Fitting a minibinder to a bacterial XRE family regulator

This site on a bacterial XRE family transcriptional regulator mixes nonpolar side chains with charged groups and loop backbone. A binder has to cover the greasy surface without stranding polar atoms that would otherwise bond to water. Nothing here is measured in a laboratory: the structures and the effects of every change are computed.

Target sequence: MLELNIFGERLRKLRKERGLVMTDIAGLLDISTTQVNDLEKGKTGTSLQRLVILAEFYRVSTDYLLGITDDPAWRGEPTGQHPKASF

Starting design, an 80-residue minibinder: MKELEKLEKQLDEIFEDFLKRMKNADLRFIKIHRRKLKIFRNRVKKADISEEEKEYLLDLIKFFERMLDFIEELVKARSQ

In silico complex, binder last:
Amino acid sequence: MLELNIFGERLRKLRKERGLVMTDIAGLLDISTTQVNDLEKGKTGTSLQRLVILAEFYRVSTDYLLGITDDPAWRGEPTGQHPKASF
Amino acid sequence: MKELEKLEKQLDEIFEDFLKRMKNADLRFIKIHRRKLKIFRNRVKKADISEEEKEYLLDLIKFFERMLDFIEELVKARSQ
Repeated sequence: MLELNIFGERLRKLRKERGLVMTDIAGLLDISTTQVNDLEKGKTGTSLQRLVILAEFYRVSTDYLLGITDDPAWRGEPTGQHPKASF
Repeated sequence: MKELEKLEKQLDEIFEDFLKRMKNADLRFIKIHRRKLKIFRNRVKKADISEEEKEYLLDLIKFFERMLDFIEELVKARSQ
């Protein structure tokens, strides 16, 4: 099972470290600030797409966000071709 | 038109199952999810969707496979 507490805590830590407010993340994910709060409190999970968007935005690995590793090193491709629906 | 939404929902279902059970992952868990992704990748390649939509889904699959690779390394290290 995904440890939602670790996922949420890492999201909140990253947001605060960068001086961002919940509205910034709500805009990034196209969700409400209530939904951002729920994510950071560990009340809800995430889709794969949102996980990748967050990992790219914060420049950390998806493994780090999911609590699989403590190493935040970004392992995505640095091409600018991220999984976006542009349809 | 709705084919992309069906494929996204299918991928999300595979991912949610992975998230529910990843804490107790073993090599069998890894193999099962790799097989699900392989089957899903073939469906994406054959789907009646645009090339851009295929690239989008294939990229998501790639990220998923990287997570499986990492967990597999951890599982193998623990079982020596």

The binder presents helix 1, the loop after it, and helix 3. Each mutant is built from the running best and compared with it, and every replacement is in the binder.

Mutant 1. K23→Q changes a loop lysine that rests against target M1. The predicted effect is that binding gets neither stronger nor weaker. Glutamine keeps the contact and adds a hydrogen bond to the M1 backbone, but a bond at a probably mobile chain end may be worth little. The starting design remains the running best.

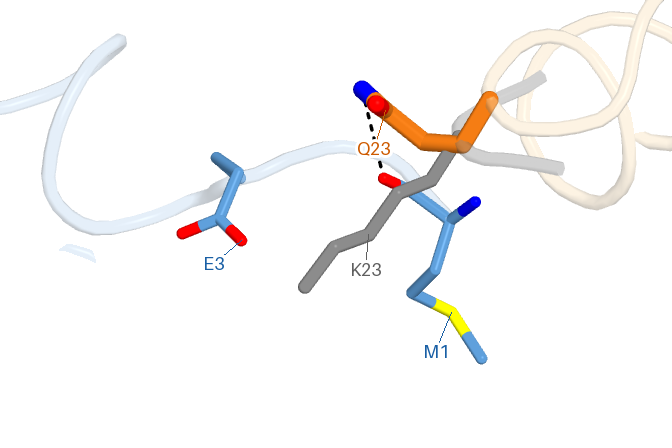
K23→Q near target M1 and E3, with the old side chain gray, the new one orange and target residues blue. In every panel, a dashed line is a polar contact in that particular model; some don't hold up in repeat predictions, and the text doesn't count them.

Mutant 2. Next is I71→M, in helix 3, where isoleucine lies against target I68. It doesn't change predicted binding. Methionine meets the same residue, so either nonpolar shape seems to serve, and isoleucine stays.

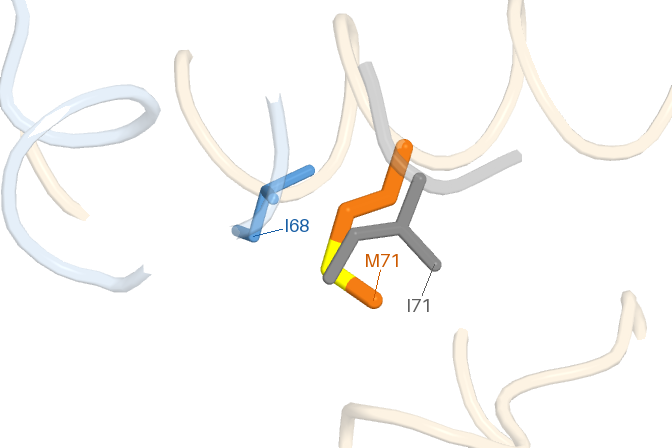
I71→M beside target I68.

Mutant 3. R21→G removes a helix 1 side chain with no persistent target contact. This has no appreciable effect on modelled binding. Glycine makes no contact either; nearby, binder M22 gains target L66 while binder K23 loses target M1. The replacement is not kept.

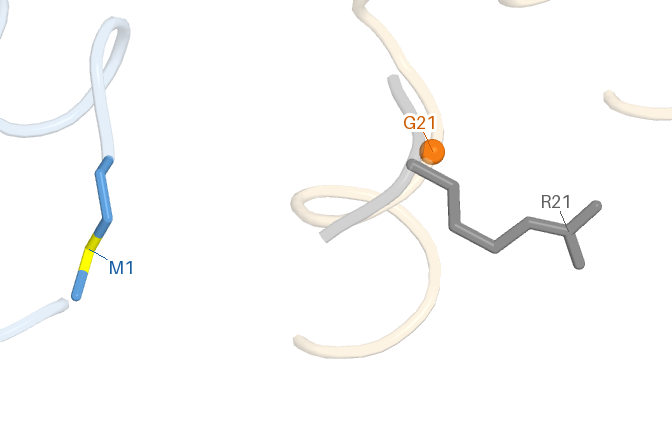
R21→G, with target M1.

Mutant 4. F63→V shrinks a helix 3 residue that contacts target V52, W74 and G76. The variant's predicted affinity is higher than that of the running best. Valine retains only V52, and binder F70 loses target R75. Lost contacts do not explain a gain, though the ring may have been too bulky for the helix to seat comfortably. This becomes the running best.

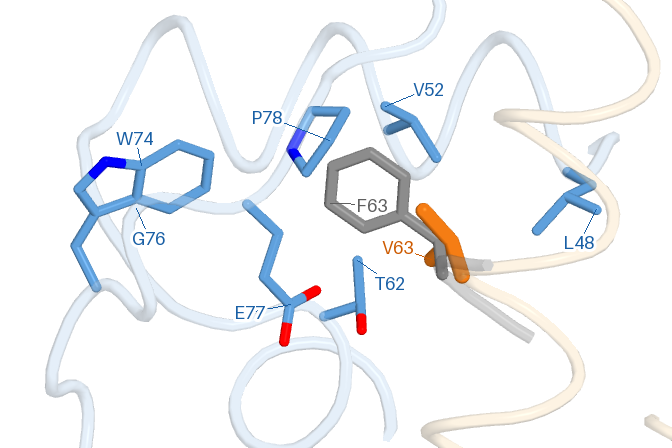
F63→V among target V52, T62, W74 and G76.

Mutant 5. E52→A trims a helix 3 glutamate that leans on target P83. With alanine in place, the binder matches the running best in the prediction. The proline contact disappears, which suggests it contributes little. Glutamate stays.

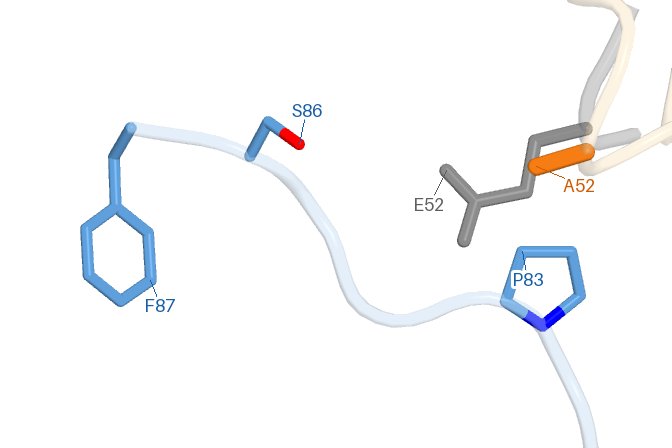
E52→A near target P83, S86 and F87.

Mutant 6. E53→H alters the next residue, which only grazes target P83. Following the replacement, computed binding is essentially unaltered. Histidine settles against target P83 and F87, but this terminal stretch may be too flexible to reward extra packing. It is not carried forward.

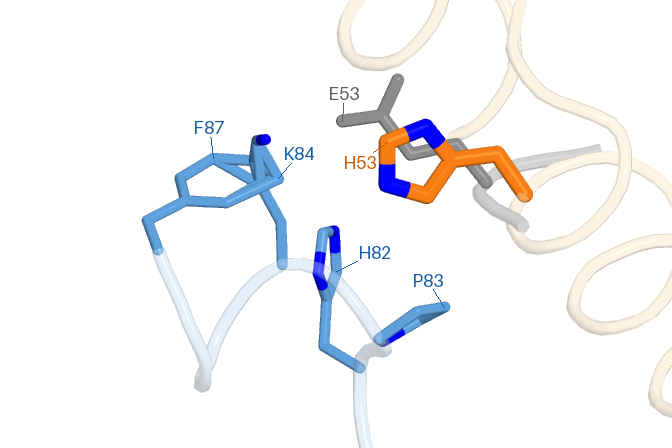
E53→H near target H82, P83 and F87.

Mutant 7. K23→G strips the side chain from the loop residue lying on target M1. Binding is expected to be about as strong as before. Glycine just brushes target M1 and L2, while binder F70 regains target R75 and binder R66 comes near that same positive charge. The lysine appears dispensable, but the running best is unchanged.

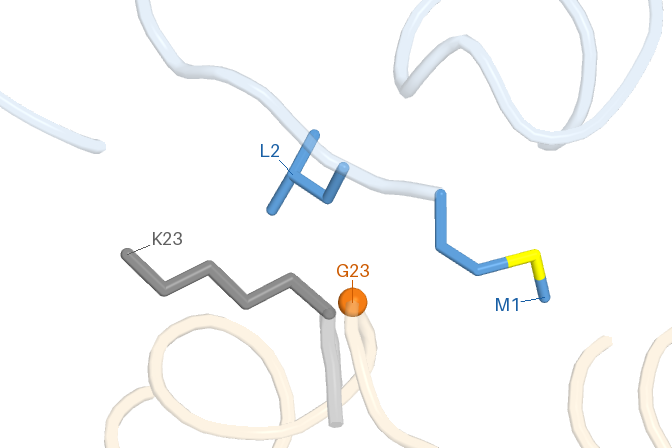
K23→G beside target M1 and L2.

Mutant 8. Consider L60→T, at a helix 3 leucine nestled against target L48, Q49 and V52. It hurts predicted binding. Threonine reaches only L48. Being shorter and partly polar, it probably leaves this largely nonpolar patch poorly covered, so leucine stays.

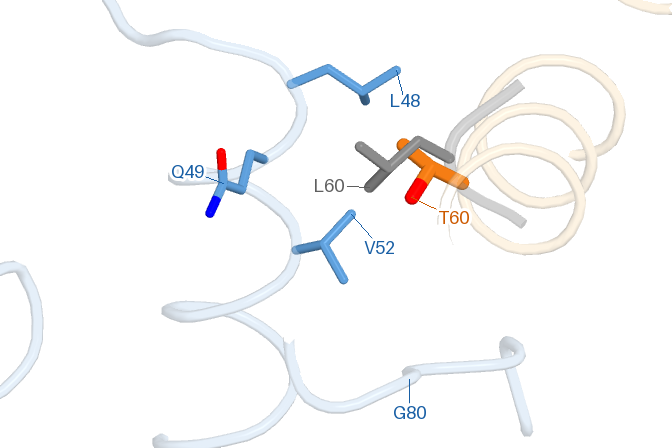
L60→T against target L48, Q49 and V52.

Mutant 9. M22→Y puts an aromatic ring in the loop, where methionine touches target L2 and I68. It improves modelled binding. Tyrosine packs against target L66 and I68 and hydrogen bonds to the L66 backbone. It plausibly suits this spot because the ring covers nonpolar side chains while the hydroxyl satisfies a main-chain group. This is the new running best.

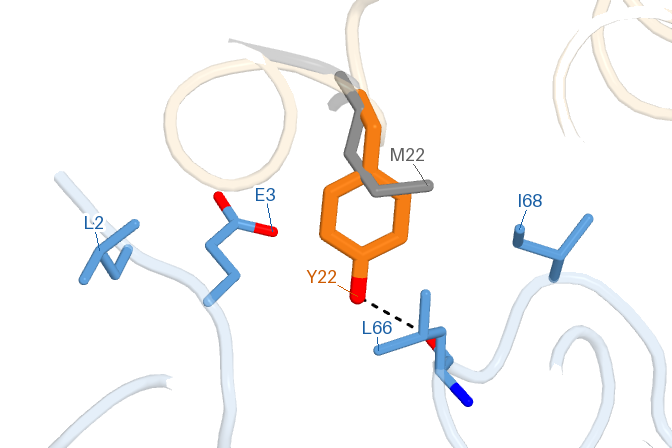
M22→Y with target L2, L66 and I68.

Mutant 10. F15→L exchanges a helix 1 ring that sits on target T46, S47, L48 and L51 for a smaller aliphatic group. Predicted affinity is far lower than that of the running best. No reliable bound arrangement emerges, so there are no new contacts to interpret. Presumably the broad ring fills a space that leucine cannot, and phenylalanine is retained.

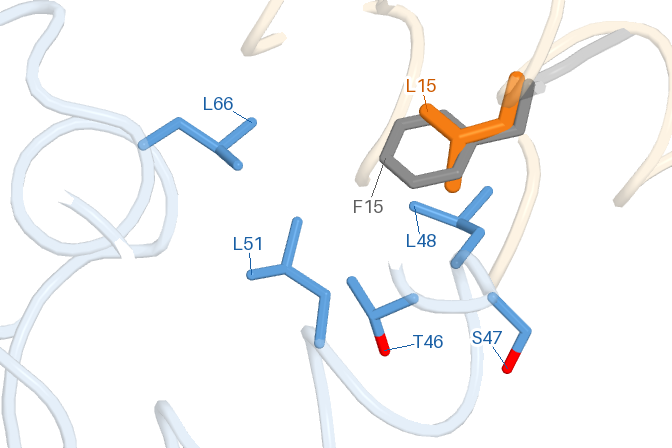
F15→L laid onto the earlier design's pose, with target T46, S47, L48 and L51.

Mutant 11. L60→Y enlarges the leucine that contacts target L48, Q49 and V52. With tyrosine there, the binder is predicted to underperform the running best by a wide margin. The complex cannot be modelled with confidence. Taken with threonine, this suggests a snug nonpolar site, underfilled by one side chain and crowded by the other. Leucine stays.

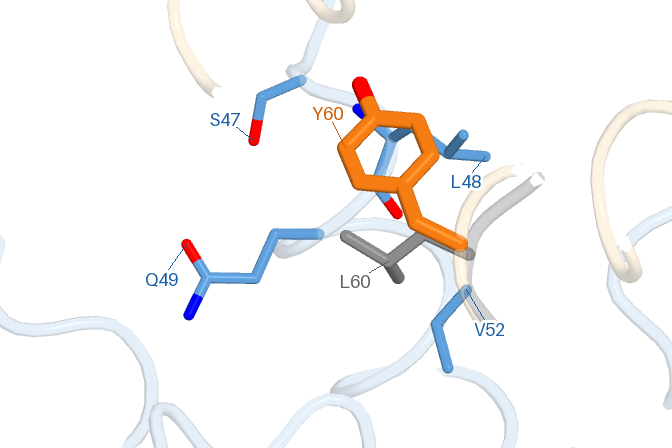
L60→Y laid onto the earlier design's pose, with target L48, Q49 and V52.

Mutant 12. L74→K puts a charge late in helix 3, where leucine scarcely reaches target I68. Following this replacement, computed binding is enhanced. Lysine hydrogen bonds to the I68 backbone, although binder K23 loses a contact with target E3. A long side chain tipped with a donor probably makes better use of this loop than a marginal nonpolar touch. The mutant becomes the running best.

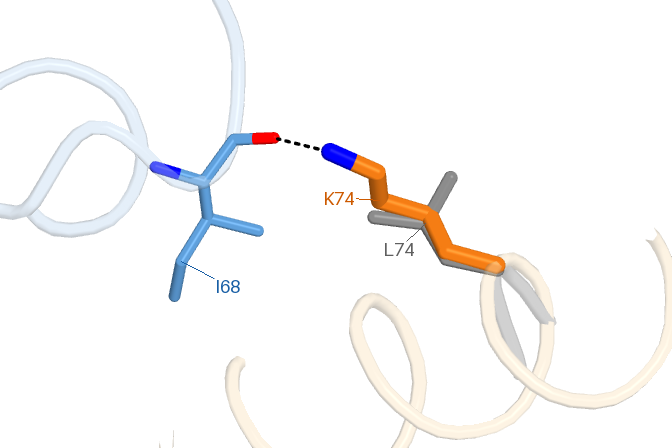
L74→K beside target I68.

Mutant 13. M67→I changes a helix 3 methionine that spans target L51, T62 and I68. The predicted effect is weaker binding. Isoleucine keeps T62 and picks up target L66, but gives up L51 and I68. Binder L19 also loses target L66, binder V63 loses target T62, and the new bond from binder K74 breaks. The shorter, β-branched side chain seems to shift the surrounding fit, so methionine stays.

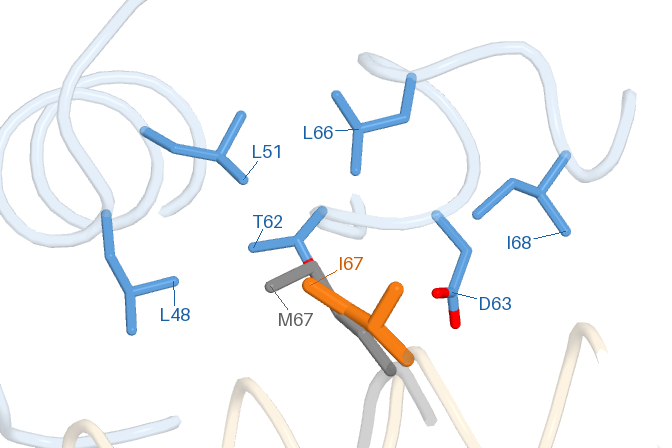
M67→I among target L51, T62, L66 and I68.

Mutant 14. Here K23→Q and F70→A come together. In the running best, the loop lysine hydrogen bonds to the backbone of target E3, and the helix 3 phenylalanine lies on target D63, I68 and T69. The pair helps predicted binding. Glutamine preserves the backbone bond, while alanine only skims D63 and I68. Removing a ring from beside an aspartate may relieve crowding or let the carboxylate stay hydrated. K23→Q alone is neutral, but in an earlier background, and F70→A is not tested alone, so the credit stays with the pair. Both enter the running best.

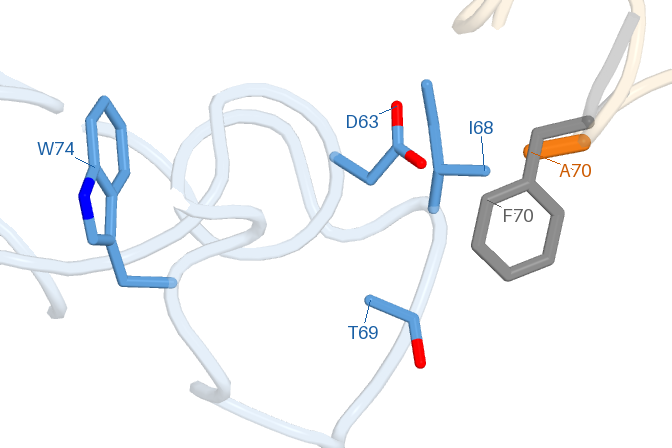
F70→A near target D63, I68 and T69.

Mutant 15. R66→N replaces a helix 3 arginine that forms a salt bridge with target E77 but also lies near target R75. It has no clear effect on modelled binding. Asparagine only brushes target D63, and binder M67 loses target T62. Giving up an attraction and a repulsion together may roughly cancel. Arginine stays.

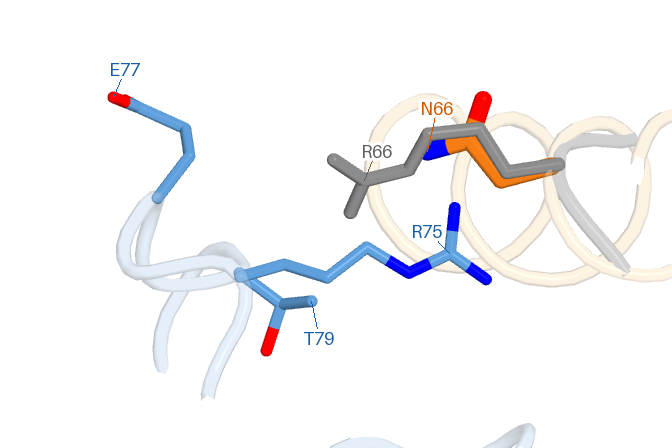
R66→N near target R75 and E77.

Mutant 16. D59→N neutralizes a helix 3 aspartate with no lasting target contact. Predicted affinity is about the same as that of the running best. Asparagine touches target P78, and binder R66 gains a hydrogen bond to the backbone of target R75. These contacts may be too exposed to matter, and the replacement is not kept.

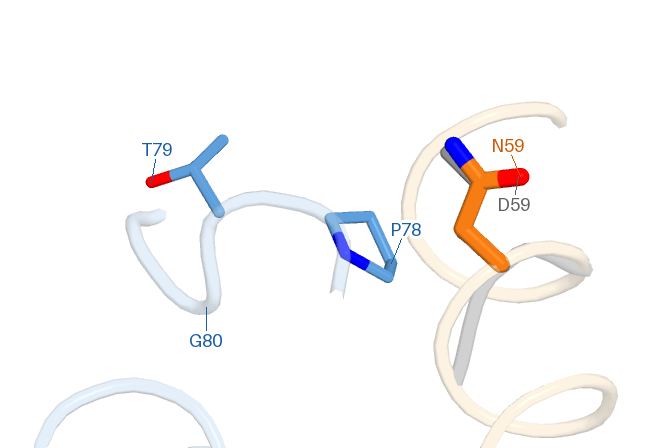
D59→N near target P78, T79 and G80.

Mutant 17. K20→L changes a helix 1 lysine that makes glancing contact with target L2. With leucine in place, the binder is expected to match the running best. Leucine does pack against L2, but again more contact with a chain end seems to buy little. Lysine stays.

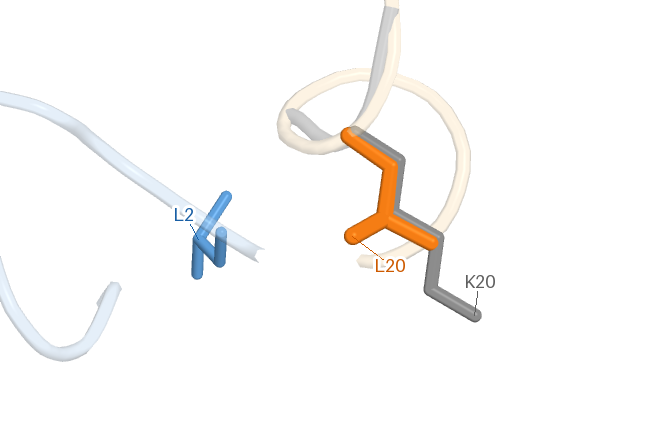
K20→L beside target L2.

The best design overall is mutant 14, which carries M22→Y, K23→Q, F63→V, F70→A and L74→K. Its interface is modelled with confidence, and its predicted binding is far better than that of the start.

Final design: MKELEKLEKQLDEIFEDFLKRYQNADLRFIKIHRRKLKIFRNRVKKADISEEEKEYLLDLIKVFERMLDAIEEKVKARSQ

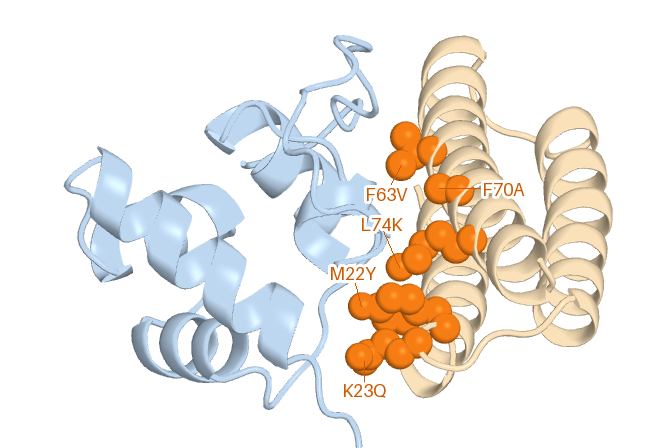
The final complex, with the target pale blue, the binder pale orange and side chains that differ from the start as orange spheres.

For this target, the predictions favor a closely fitted nonpolar core over its L48, L51, V52 and T62. In the binder, that means an aromatic ring at 15, a leucine-sized side chain at 60, a compact valine at 63 and a long, flexible methionine at 67. Binder L11, L19 and F64 extend this packing, though they are untested. Along the target's L66 to I68 stretch, the predictions favor side chains that can hydrogen bond to backbone, tyrosine at binder 22 and lysine at 74, with a nonpolar residue at 71. Alanine at binder 70 is favored in combination with glutamine at 23.

The changes to avoid are leucine at binder 15, a small polar or bulky aromatic residue at 60, isoleucine at 67 and a return to phenylalanine at 63. Extra contacts with the target's chain ends bring no predicted gain, and the salt bridge to its E77 appears optional.